# Reading a nanobody interface on the RelE toxin, one substitution at a time

The target is RelE, a bacterial toxin from a toxin–antitoxin pair. The binder is a nanobody, a single antibody domain that reaches its target through three loops, CDR1, CDR2 and CDR3. Residues are numbered sequentially along each chain as shown.

Target, RelE: MYELRYSNQFKRQYKKLRCSGRKRIVNELSAVVSLLAKGAVLPDKYHNHKLTGDLKNCWECHIAPDWLLFYKIYGDIVVLELVAMGSHGNLFK

Starting nanobody: QVQLVESGGGLVQAGGSLRLSCTASGYISSFDLMAWYRQAPGKERELVAAITSENTTVYADSVKGRFTISRDNTKNTVSLQMDSLKPEDTAVYYCNALRVSEDDMPLTDFWGQGTQVTVSS

Computed backbone of the complex, before any changes:
């Protein structure tokens, strides 16, 4: 069982996701977070990958095509980051 | 307030089948994850199977192809169909449910009391 910690950026992006009205994606995020907390191997549909290079012990998985979850493992603690991918030209064009 | 009640355990011959069921009671709309764990004497508790609110399933390697987890969200019930049972499946099986708070994302973890499954040769 991991202790989960959420970055300030995670919290801001999560609020945006909740306000988007995309209930299924919110449910998928909560499901992945639940699986990570239990130390479960993530199913292939989430495309879970360990990152290389400068990002030691960092993983990336896909909650949706436009929403990525990054996480780092520090012993019994997992730190989570949520990133919204650029989607349409309406975002800061 | 939330209580998980397991049923369906018992004694069965190797090669036989059992179906475990667990029902959650209390004031909760749904769980983000429902799961079955097991613990054999002298061993650590291990995850057997889990199912998410979106019906994504996860299984321990030792039970893949033999066990099937399912859930009924209208009754807050999770079931574990156990086929082709082996003596090494003998354990206490625990129902587990986990909720992630929508507001600030703390995890709340709920456990049943456990049900004994004994598989004889």
């Amino acid at each position: 069982m991991y202790e989960l910690r959420y970055s300030n950026q995670f919290k801001r992006q999560y609020k945006k996701l909740r306000c988007s009205g995309r209930k299924r994606i919110v449910n998928e995020l909560s499901a992945v977070v639940s699986l990570l907390a239990k130390g479960a191997v993530l199913p292939d549909k989430y495309h879970n990958h360990k990152l290389t290079g400068d990002l030691k012990n960092c993983w990336e998985c896909h909650i949706a095509p436009d929403w990525l979850l990054f996480y780092k493992i520090y012993g019994d603690i997992v730190v989570l980051e949520l990133v919204a991918m650029g989607s349409h030209g309406n975002l800061f064009k | 307030q939330v209580q998980l009640v397991e049923s369906g355990g018992g004694l069965v011959q190797a090669g036989g089948s059992l179906r475990l069921s667990c029902t959650a009671s209390g004031y909760i709309s749904s769980f983000d994850l429902m799961a079955w764990y097991r613990q054999a004497p002298g061993k650590e508790r291990e995850l057997v199977a889990a199912i998410t609110s979106e019906n994504t399933t996860v299984y321990a390697d030792s039970v893949k192809g033999r066990f099937t987890i399912s859930r009924d969200n209208t009754k807050n019930t999770v079931s574990l169909q156990m086929d082709s049972l082996k003596p090494e499946d003998t354990a206490v099986y625990y129902c587990n449910a986990l909720r992630v708070s929508e507001d600030d994302m703390p995890l709340t973890d709920f456990w049943g009391q456990g049900t004994q499954v004994t598989v004889s040769s």

In the modelled complex, the nanobody sat mainly on RelE's helices, with CDR3 also reaching the strand residues Leu4 and Tyr6. In CDR1, Leu33 packed on the target's Ser34 and Leu35. In CDR2, Thr52 and Val58 shared Leu35, while Glu54 paired with Arg24 but also lay close to the like-charged Glu28.

CDR3 did the most. Its Met105 sat among the target's Tyr6, Phe10, Tyr14 and Val33. Asp103 formed a salt bridge with Arg18, Asp109 formed one with Lys38, and Asn96 hydrogen-bonded to Lys38.

Everything here is computed: a structure prediction model's rating of the interface, not a laboratory test, decided how each variant fared. Each variant was compared with the reference, meaning the best design so far, which at first was the starting nanobody.

## 1. Glu54→Asp, Glu102→Tyr and Asp103→Gln

This triple variant was predicted to bind far more weakly, so the reference stayed as it was. In the reference, Glu54 paired with the target's Arg24 and hydrogen-bonded to Asn27, Glu102 made backbone hydrogen bonds to Tyr14 and Arg18, and Asp103 held Arg18 through a salt bridge. The variant's placement on RelE was too uncertain to read new contacts. Gln103 has no charge to offer Arg18, which may have contributed, but the three effects cannot be separated.

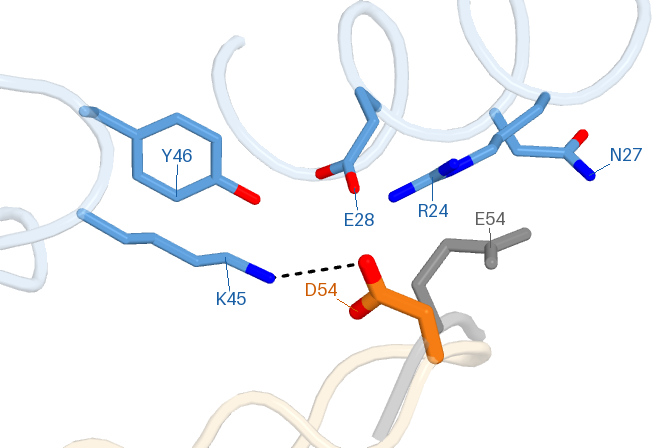
Close-up of Glu54→Asp, with the old side chain in gray, the new one in orange and the target's Arg24, Asn27, Glu28, Lys45 and Tyr46 in blue. Here and below, any dashes link polar atoms that lie close in one sampled model; the discussion ignores those that don't recur across predictions.

## 2. Thr52→Ala, Asn96→Gly and Ser101→Ala

Together, these substitutions were expected to hurt binding badly, and none was kept. Thr52 had packed on the target's Ala31 and Leu35, Asn96 had hydrogen-bonded to Lys38, and Ser101 had only grazed Tyr14. All three replacements are smaller, and Gly96 has no side chain with which to replace the bond to Lys38. That loss is a plausible factor, though the prediction gave no dependable pose to check it against, and no single substitution can be blamed.

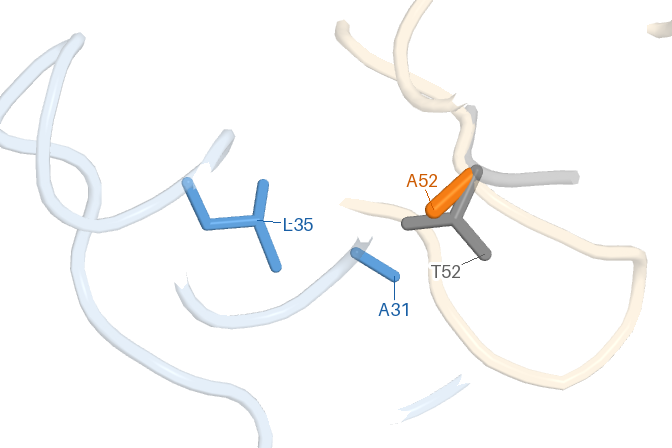
Close-up of Thr52→Ala, with the variant laid onto the earlier design's pose and the target's Ala31 and Leu35 drawn.

## 3. Met105→Gly

On its own, this substitution was predicted to weaken binding greatly, and the reference kept Met105. That methionine packed on the target's Tyr6, Phe10, Tyr14 and Val33, while its backbone hydrogen-bonded to Tyr6. Glycine has no side chain to fill such a greasy, aromatic pocket, which probably explains the drop. The model could not settle on a position for the variant, so its actual contacts are unknown.

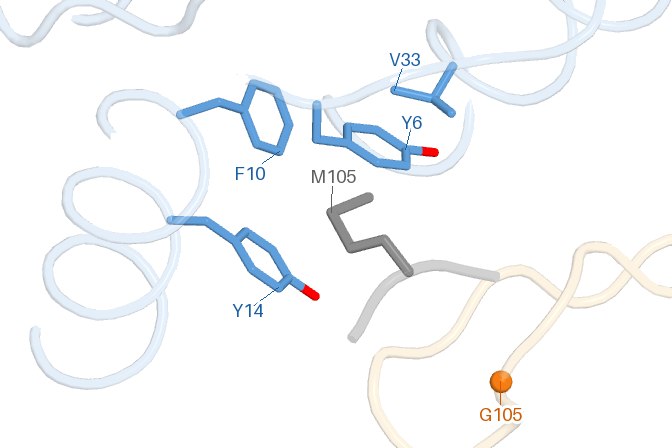
Close-up of Met105→Gly, with the variant laid onto the earlier design's pose and the target's Tyr6, Phe10, Tyr14 and Val33 drawn.

## 4. Asp109→Val

The variant was expected to bind far more weakly than the reference, which therefore kept Asp109. Near the end of CDR3, this aspartate formed a salt bridge with the target's Lys38. Valine is uncharged and cannot replace it, a likely reason for the large loss. As before, the variant's pose was too unsure to show what Val109 touched instead.

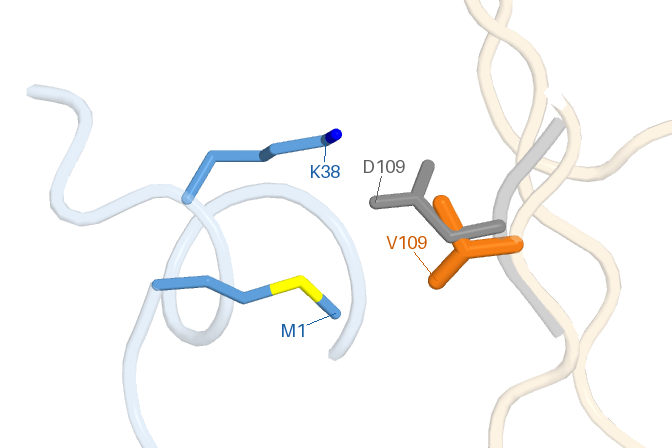
Close-up of Asp109→Val, with the target's Met1 and Lys38 drawn.

## 5. Glu54→Val

Here the prediction was for much tighter binding, and Val54 was carried into the reference. Glu54 in CDR2 had made a salt bridge with the target's Arg24 and a hydrogen bond to Asn27, but it also sat near Glu28, another negative charge. Val54 gave up both polar contacts and still packed on Asn27 and Glu28. Relief from the repulsion by Glu28 may have outweighed what was lost. Nearby, the binder's Thr56 gained a hydrogen bond to Tyr46.

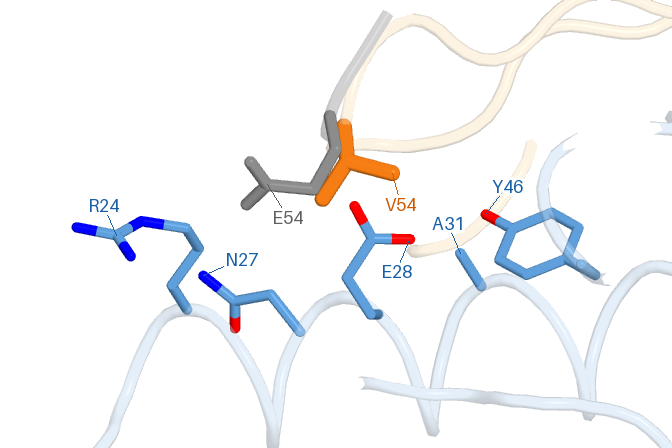
Close-up of Glu54→Val, with the target's Arg24, Asn27, Glu28, Ala31 and Tyr46 drawn.

## 6. Glu102→Leu

This CDR3 substitution was predicted to tighten binding further, and Leu102 joined Val54 in the reference. Glu102 had contributed backbone hydrogen bonds to the target's Tyr14 and Arg18. Leu102 instead packed its side chain on Tyr6, Tyr14, Leu29, Ser30 and Val33. A greasy side chain suits that largely apolar surface, which may account for the gain.

The loop also rearranged around it. Met105 lost its backbone bond to Tyr6 and its packing on Phe10 and Tyr14, while the backbone of Ser101 now bonded to Tyr6.

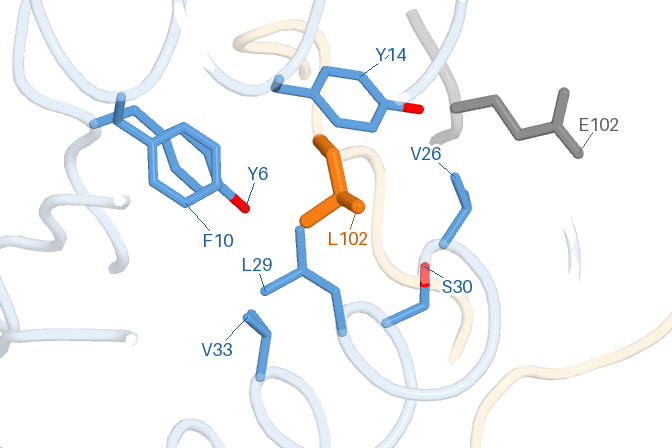
Close-up of Glu102→Leu, with the old binder laid onto the new pose and the target's Tyr6, Phe10, Tyr14, Val26, Leu29, Ser30 and Val33 drawn.

## 7. Ser53→His, Asn55→Asp and Met105→Gly

The combination was predicted to bind more tightly than the reference, and all three substitutions were kept. In CDR2, Ser53 had scarcely met the target's Asn27, whereas His53 packed on it, hydrogen-bonded to its backbone and also bonded to Ser30. Residue 55 had no steady contact before or after.

Met105 had no steady contact in this reference either, so glycine had less to lose here than in the third variant. The new histidine contacts are a reasonable candidate for the gain, but no variant tested them alone.

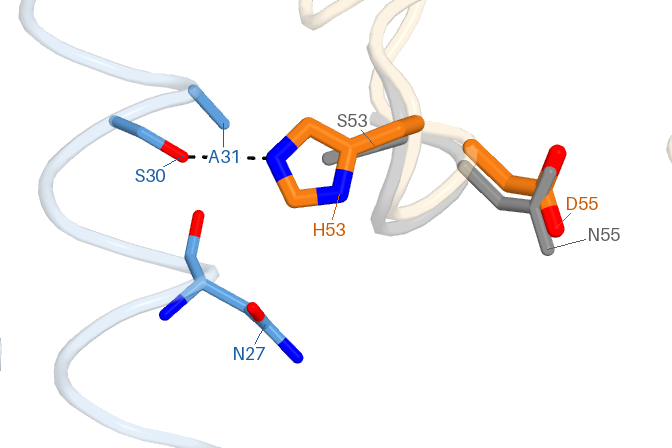
Close-up of Ser53→His and Asn55→Asp, with the target's Asn27, Ser30 and Ala31 drawn.

## 8. Leu33→Arg

In CDR1, this substitution was expected to weaken binding severely, and Leu33 stayed. The leucine packed on the target's Ser34, Leu35 and Lys38. Arginine would bring a positive charge towards Lys38, which is also positive, and repulsion between them is a likely part of the problem. No trustworthy pose emerged to show where Arg33 would go.

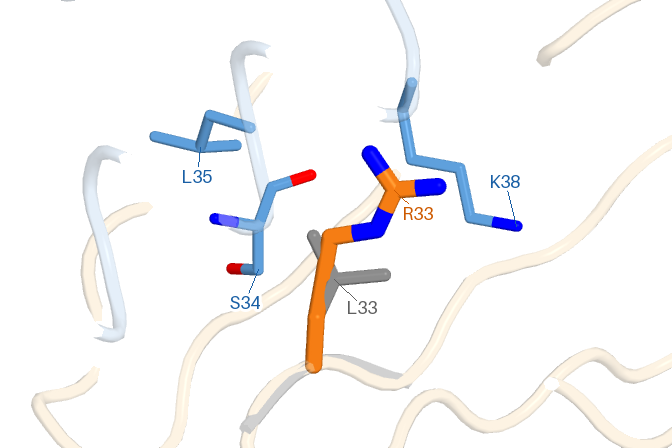
Close-up of Leu33→Arg, with the variant laid onto the earlier design's pose and the target's Ser34, Leu35 and Lys38 drawn.

## 9. Asn96→Lys, Leu98→Ile and Asp103→Leu

These three CDR3 substitutions together were predicted to cost a great deal of binding, and the reference was unchanged. Asn96 hydrogen-bonded to the target's Lys38, Leu98 packed on Ser34 and Lys38, and Asp103 paired with Arg18. The variant placed a positive lysine where Lys38 was the partner and removed the negative charge facing Arg18. Either change could plausibly hurt, but with no reliable pose and three substitutions at once, the shares remain unknown.

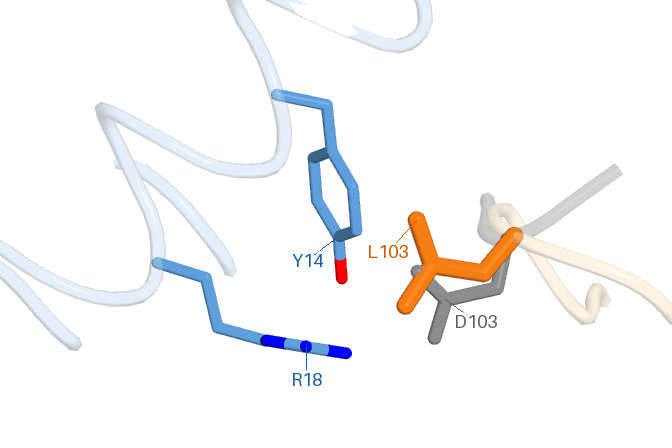
Close-up of Asp103→Leu, with the target's Tyr14 and Arg18 drawn.

## 10. Leu102→Glu

Restoring the original glutamate at this position was predicted to leave binding about the same, and the reference kept Leu102. Glu102 gave up the packing on the target's Tyr6, Leu29, Ser30 and Val33. In return, it contacted and hydrogen-bonded to Tyr14 and formed a salt bridge with Arg18, while neighbouring Asp103 lost its own. The new charged contact may have offset the lost greasy one.

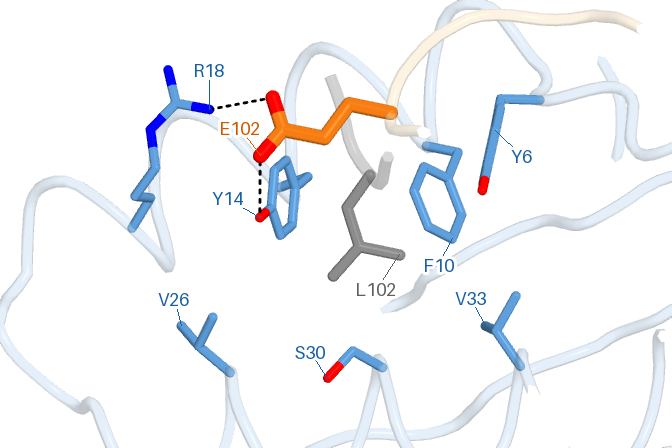
Close-up of Leu102→Glu, with the target's Tyr6, Phe10, Tyr14, Arg18, Val26, Ser30 and Val33 drawn.

## 11. Val58→Phe

With this larger side chain in CDR2, predicted binding was essentially level, and Val58 remained. Valine packed on the target's Leu35 and Pro43, while Phe58 moved to Ala40 and Val41. Both are greasy side chains on greasy neighbours, which fits the small effect. Thr56 lost its contacts with Lys45 and its hydrogen bond to Tyr46, though it now packed on Tyr46, and the binder's Tyr37 gained a hydrogen bond to Lys38.

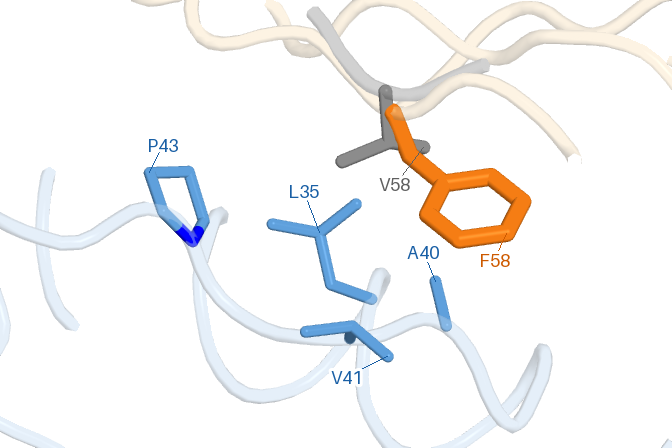
Close-up of Val58→Phe, with the target's Leu35, Ala40, Val41 and Pro43 drawn.

## 12. Leu33→Arg, Asp104→Glu and Leu107→Trp

This trio was expected to bind far more weakly, and nothing was carried forward. Leu33→Arg had already produced a large predicted loss alone in this same reference, so it could be enough to explain the result. Asp104 formed a salt bridge with the target's Lys11, and Leu107 packed on Met1, Leu4 and Ala37. Glutamate keeps the charge and tryptophan is much bulkier, but without a dependable pose their own effects cannot be judged.

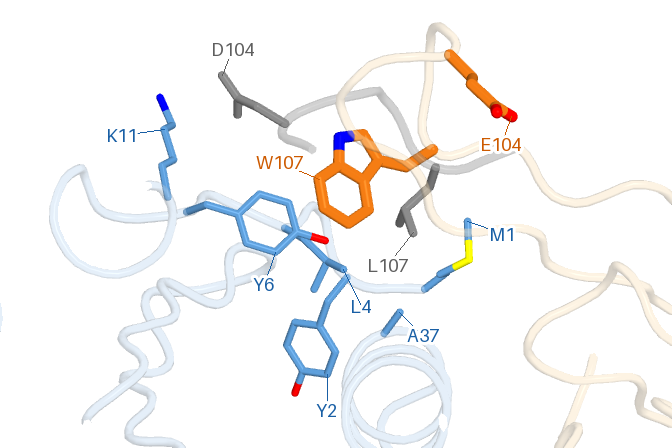
Close-up of Leu107→Trp and Asp104→Glu, with the variant laid onto the earlier design's pose and the target's Met1, Tyr2, Leu4, Tyr6, Lys11 and Ala37 drawn.

## 13. Leu102→Val

Swapping one greasy side chain for a smaller one was predicted to make little difference, and Leu102 stayed. Val102 still packed on the target's Tyr6, Tyr14 and Ser30, and it gained Phe10 while losing Leu29 and Val33. Keeping the apolar character probably preserved most of the fit. Elsewhere, Asp103 lost its salt bridge with Arg18 and Ser101 lost its backbone bond to Tyr6, yet the overall prediction held.

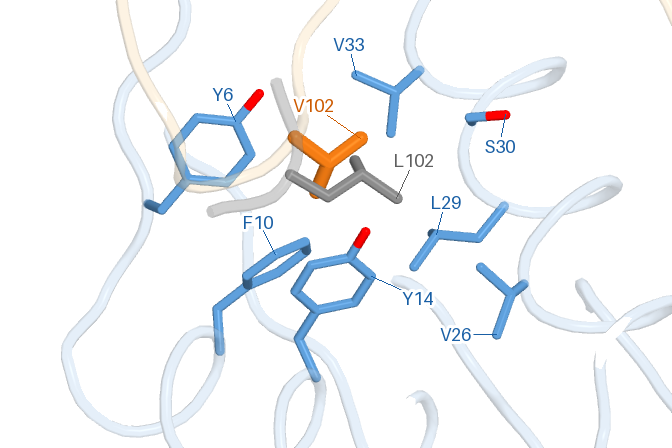
Close-up of Leu102→Val, with the target's Tyr6, Phe10, Tyr14, Val26, Leu29, Ser30 and Val33 drawn.

## 14. Leu33→Thr, Leu102→Ile and Asp109→Tyr

As a set, these were predicted to bind more weakly, and the reference did not change. Thr33 gained a hydrogen bond to the target's Ser34 but lost the packing on Leu35. Ile102 kept much of leucine's apolar contact. Tyr109 still packed on Met1 and added a hydrogen bond to the backbone of Ala37. The more polar threonine may suit Leu35 less well, but the contacts do not settle which substitution did the harm.

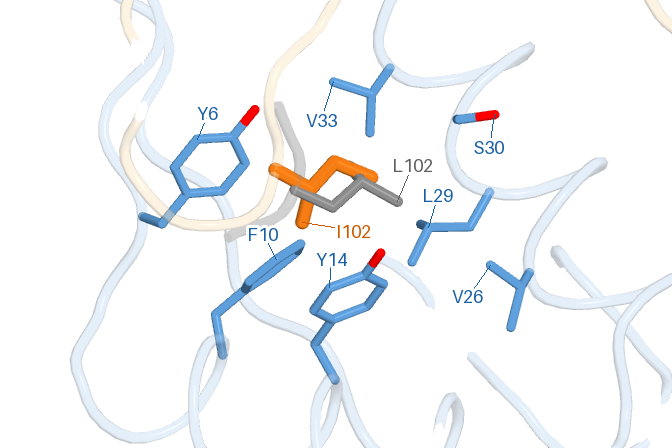
Close-up of Leu102→Ile, with the target's Tyr6, Phe10, Tyr14, Val26, Leu29, Ser30 and Val33 drawn.

## 15. Val58→Gly, Leu102→Tyr and Asp109→Ser

Weaker binding was predicted for this combination too, and the reference stood. Gly58 had no steady contact, so the packing on the target's Leu35 and Pro43 disappeared, and nearby Thr56 lost its contacts with Lys45 and Tyr46. Tyr102 remained well packed, touching Tyr6, Phe10, Tyr14 and Leu29. Ser109 made only fleeting contact with Met1 and Lys38. The missing side chain at 58 is a plausible contributor, not an isolated cause.

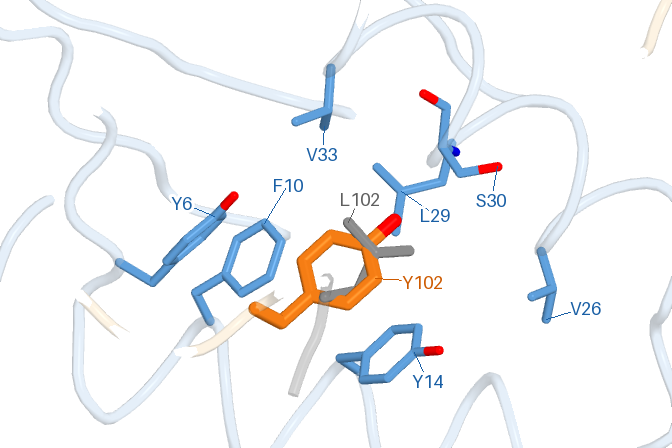
Close-up of Leu102→Tyr, with the target's Tyr6, Phe10, Tyr14, Val26, Leu29, Ser30 and Val33 drawn.

## 16. Asp103→Glu

Lengthening this acidic side chain was predicted to leave binding roughly unchanged, so Asp103 was retained. Glu103 kept the salt bridge with the target's Arg18 and added packing on Arg18 and Tyr14, while Leu107 lost its contact with Ala37. The preserved negative charge probably explains why so little changed.

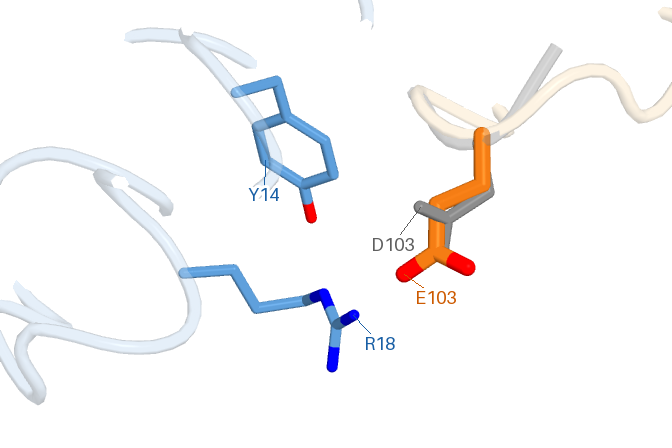
Close-up of Asp103→Glu, with the target's Tyr14 and Arg18 drawn.

## The final design

The best design was the reference left by the seventh variant. It carries Ser53→His, Glu54→Val, Asn55→Asp, Glu102→Leu and Met105→Gly, and it is predicted to bind far more tightly than the starting nanobody.

Final nanobody: QVQLVESGGGLVQAGGSLRLSCTASGYISSFDLMAWYRQAPGKERELVAAITHVDTTVYADSVKGRFTISRDNTKNTVSLQMDSLKPEDTAVYYCNALRVSLDDGPLTDFWGQGTQVTVSS

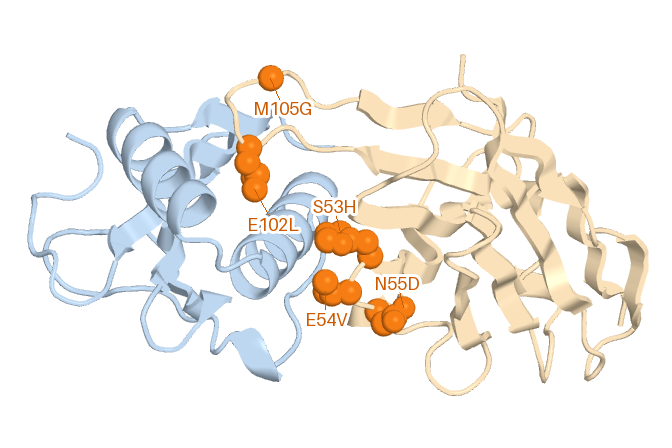
The whole final complex, with the target in pale blue, the binder in pale orange and the side chains that differ from the start shown as orange spheres.

## What this target wants from a binder

The predictions favor a greasy residue at position 33, against the target's Ser34, Leu35 and Lys38. Arginine there was strongly disfavored, and threonine appeared only in a weaker combination. At 58, valine and phenylalanine did about equally well, while glycine came with a loss in a mixed variant.

At 54, near Glu28, an uncharged valine was much preferred to glutamate. At 53, a histidine that can reach Asn27 and Ser30 looks promising, but it was never tested alone.

In CDR3, position 103 is best kept acidic to face Arg18: aspartate and glutamate were equivalent, while glutamine and leucine occurred only in failing combinations. Asn96 is worth keeping beside Lys38, since glycine and lysine both came with large losses, though never alone. Asp109 also looks worth keeping. Valine hurt badly there in the starting design, and tyrosine and serine appeared in weaker mixtures.

Position 102 is more forgiving. Leucine improved on glutamate early on, but once the surrounding loop had changed, leucine, valine and glutamate were nearly level. Position 105 teaches the same caution: losing methionine was costly while it filled the pocket, yet glycine was accepted, alongside other changes, once leucine at 102 covered much of that surface. A residue's value depends on what its neighbours already do.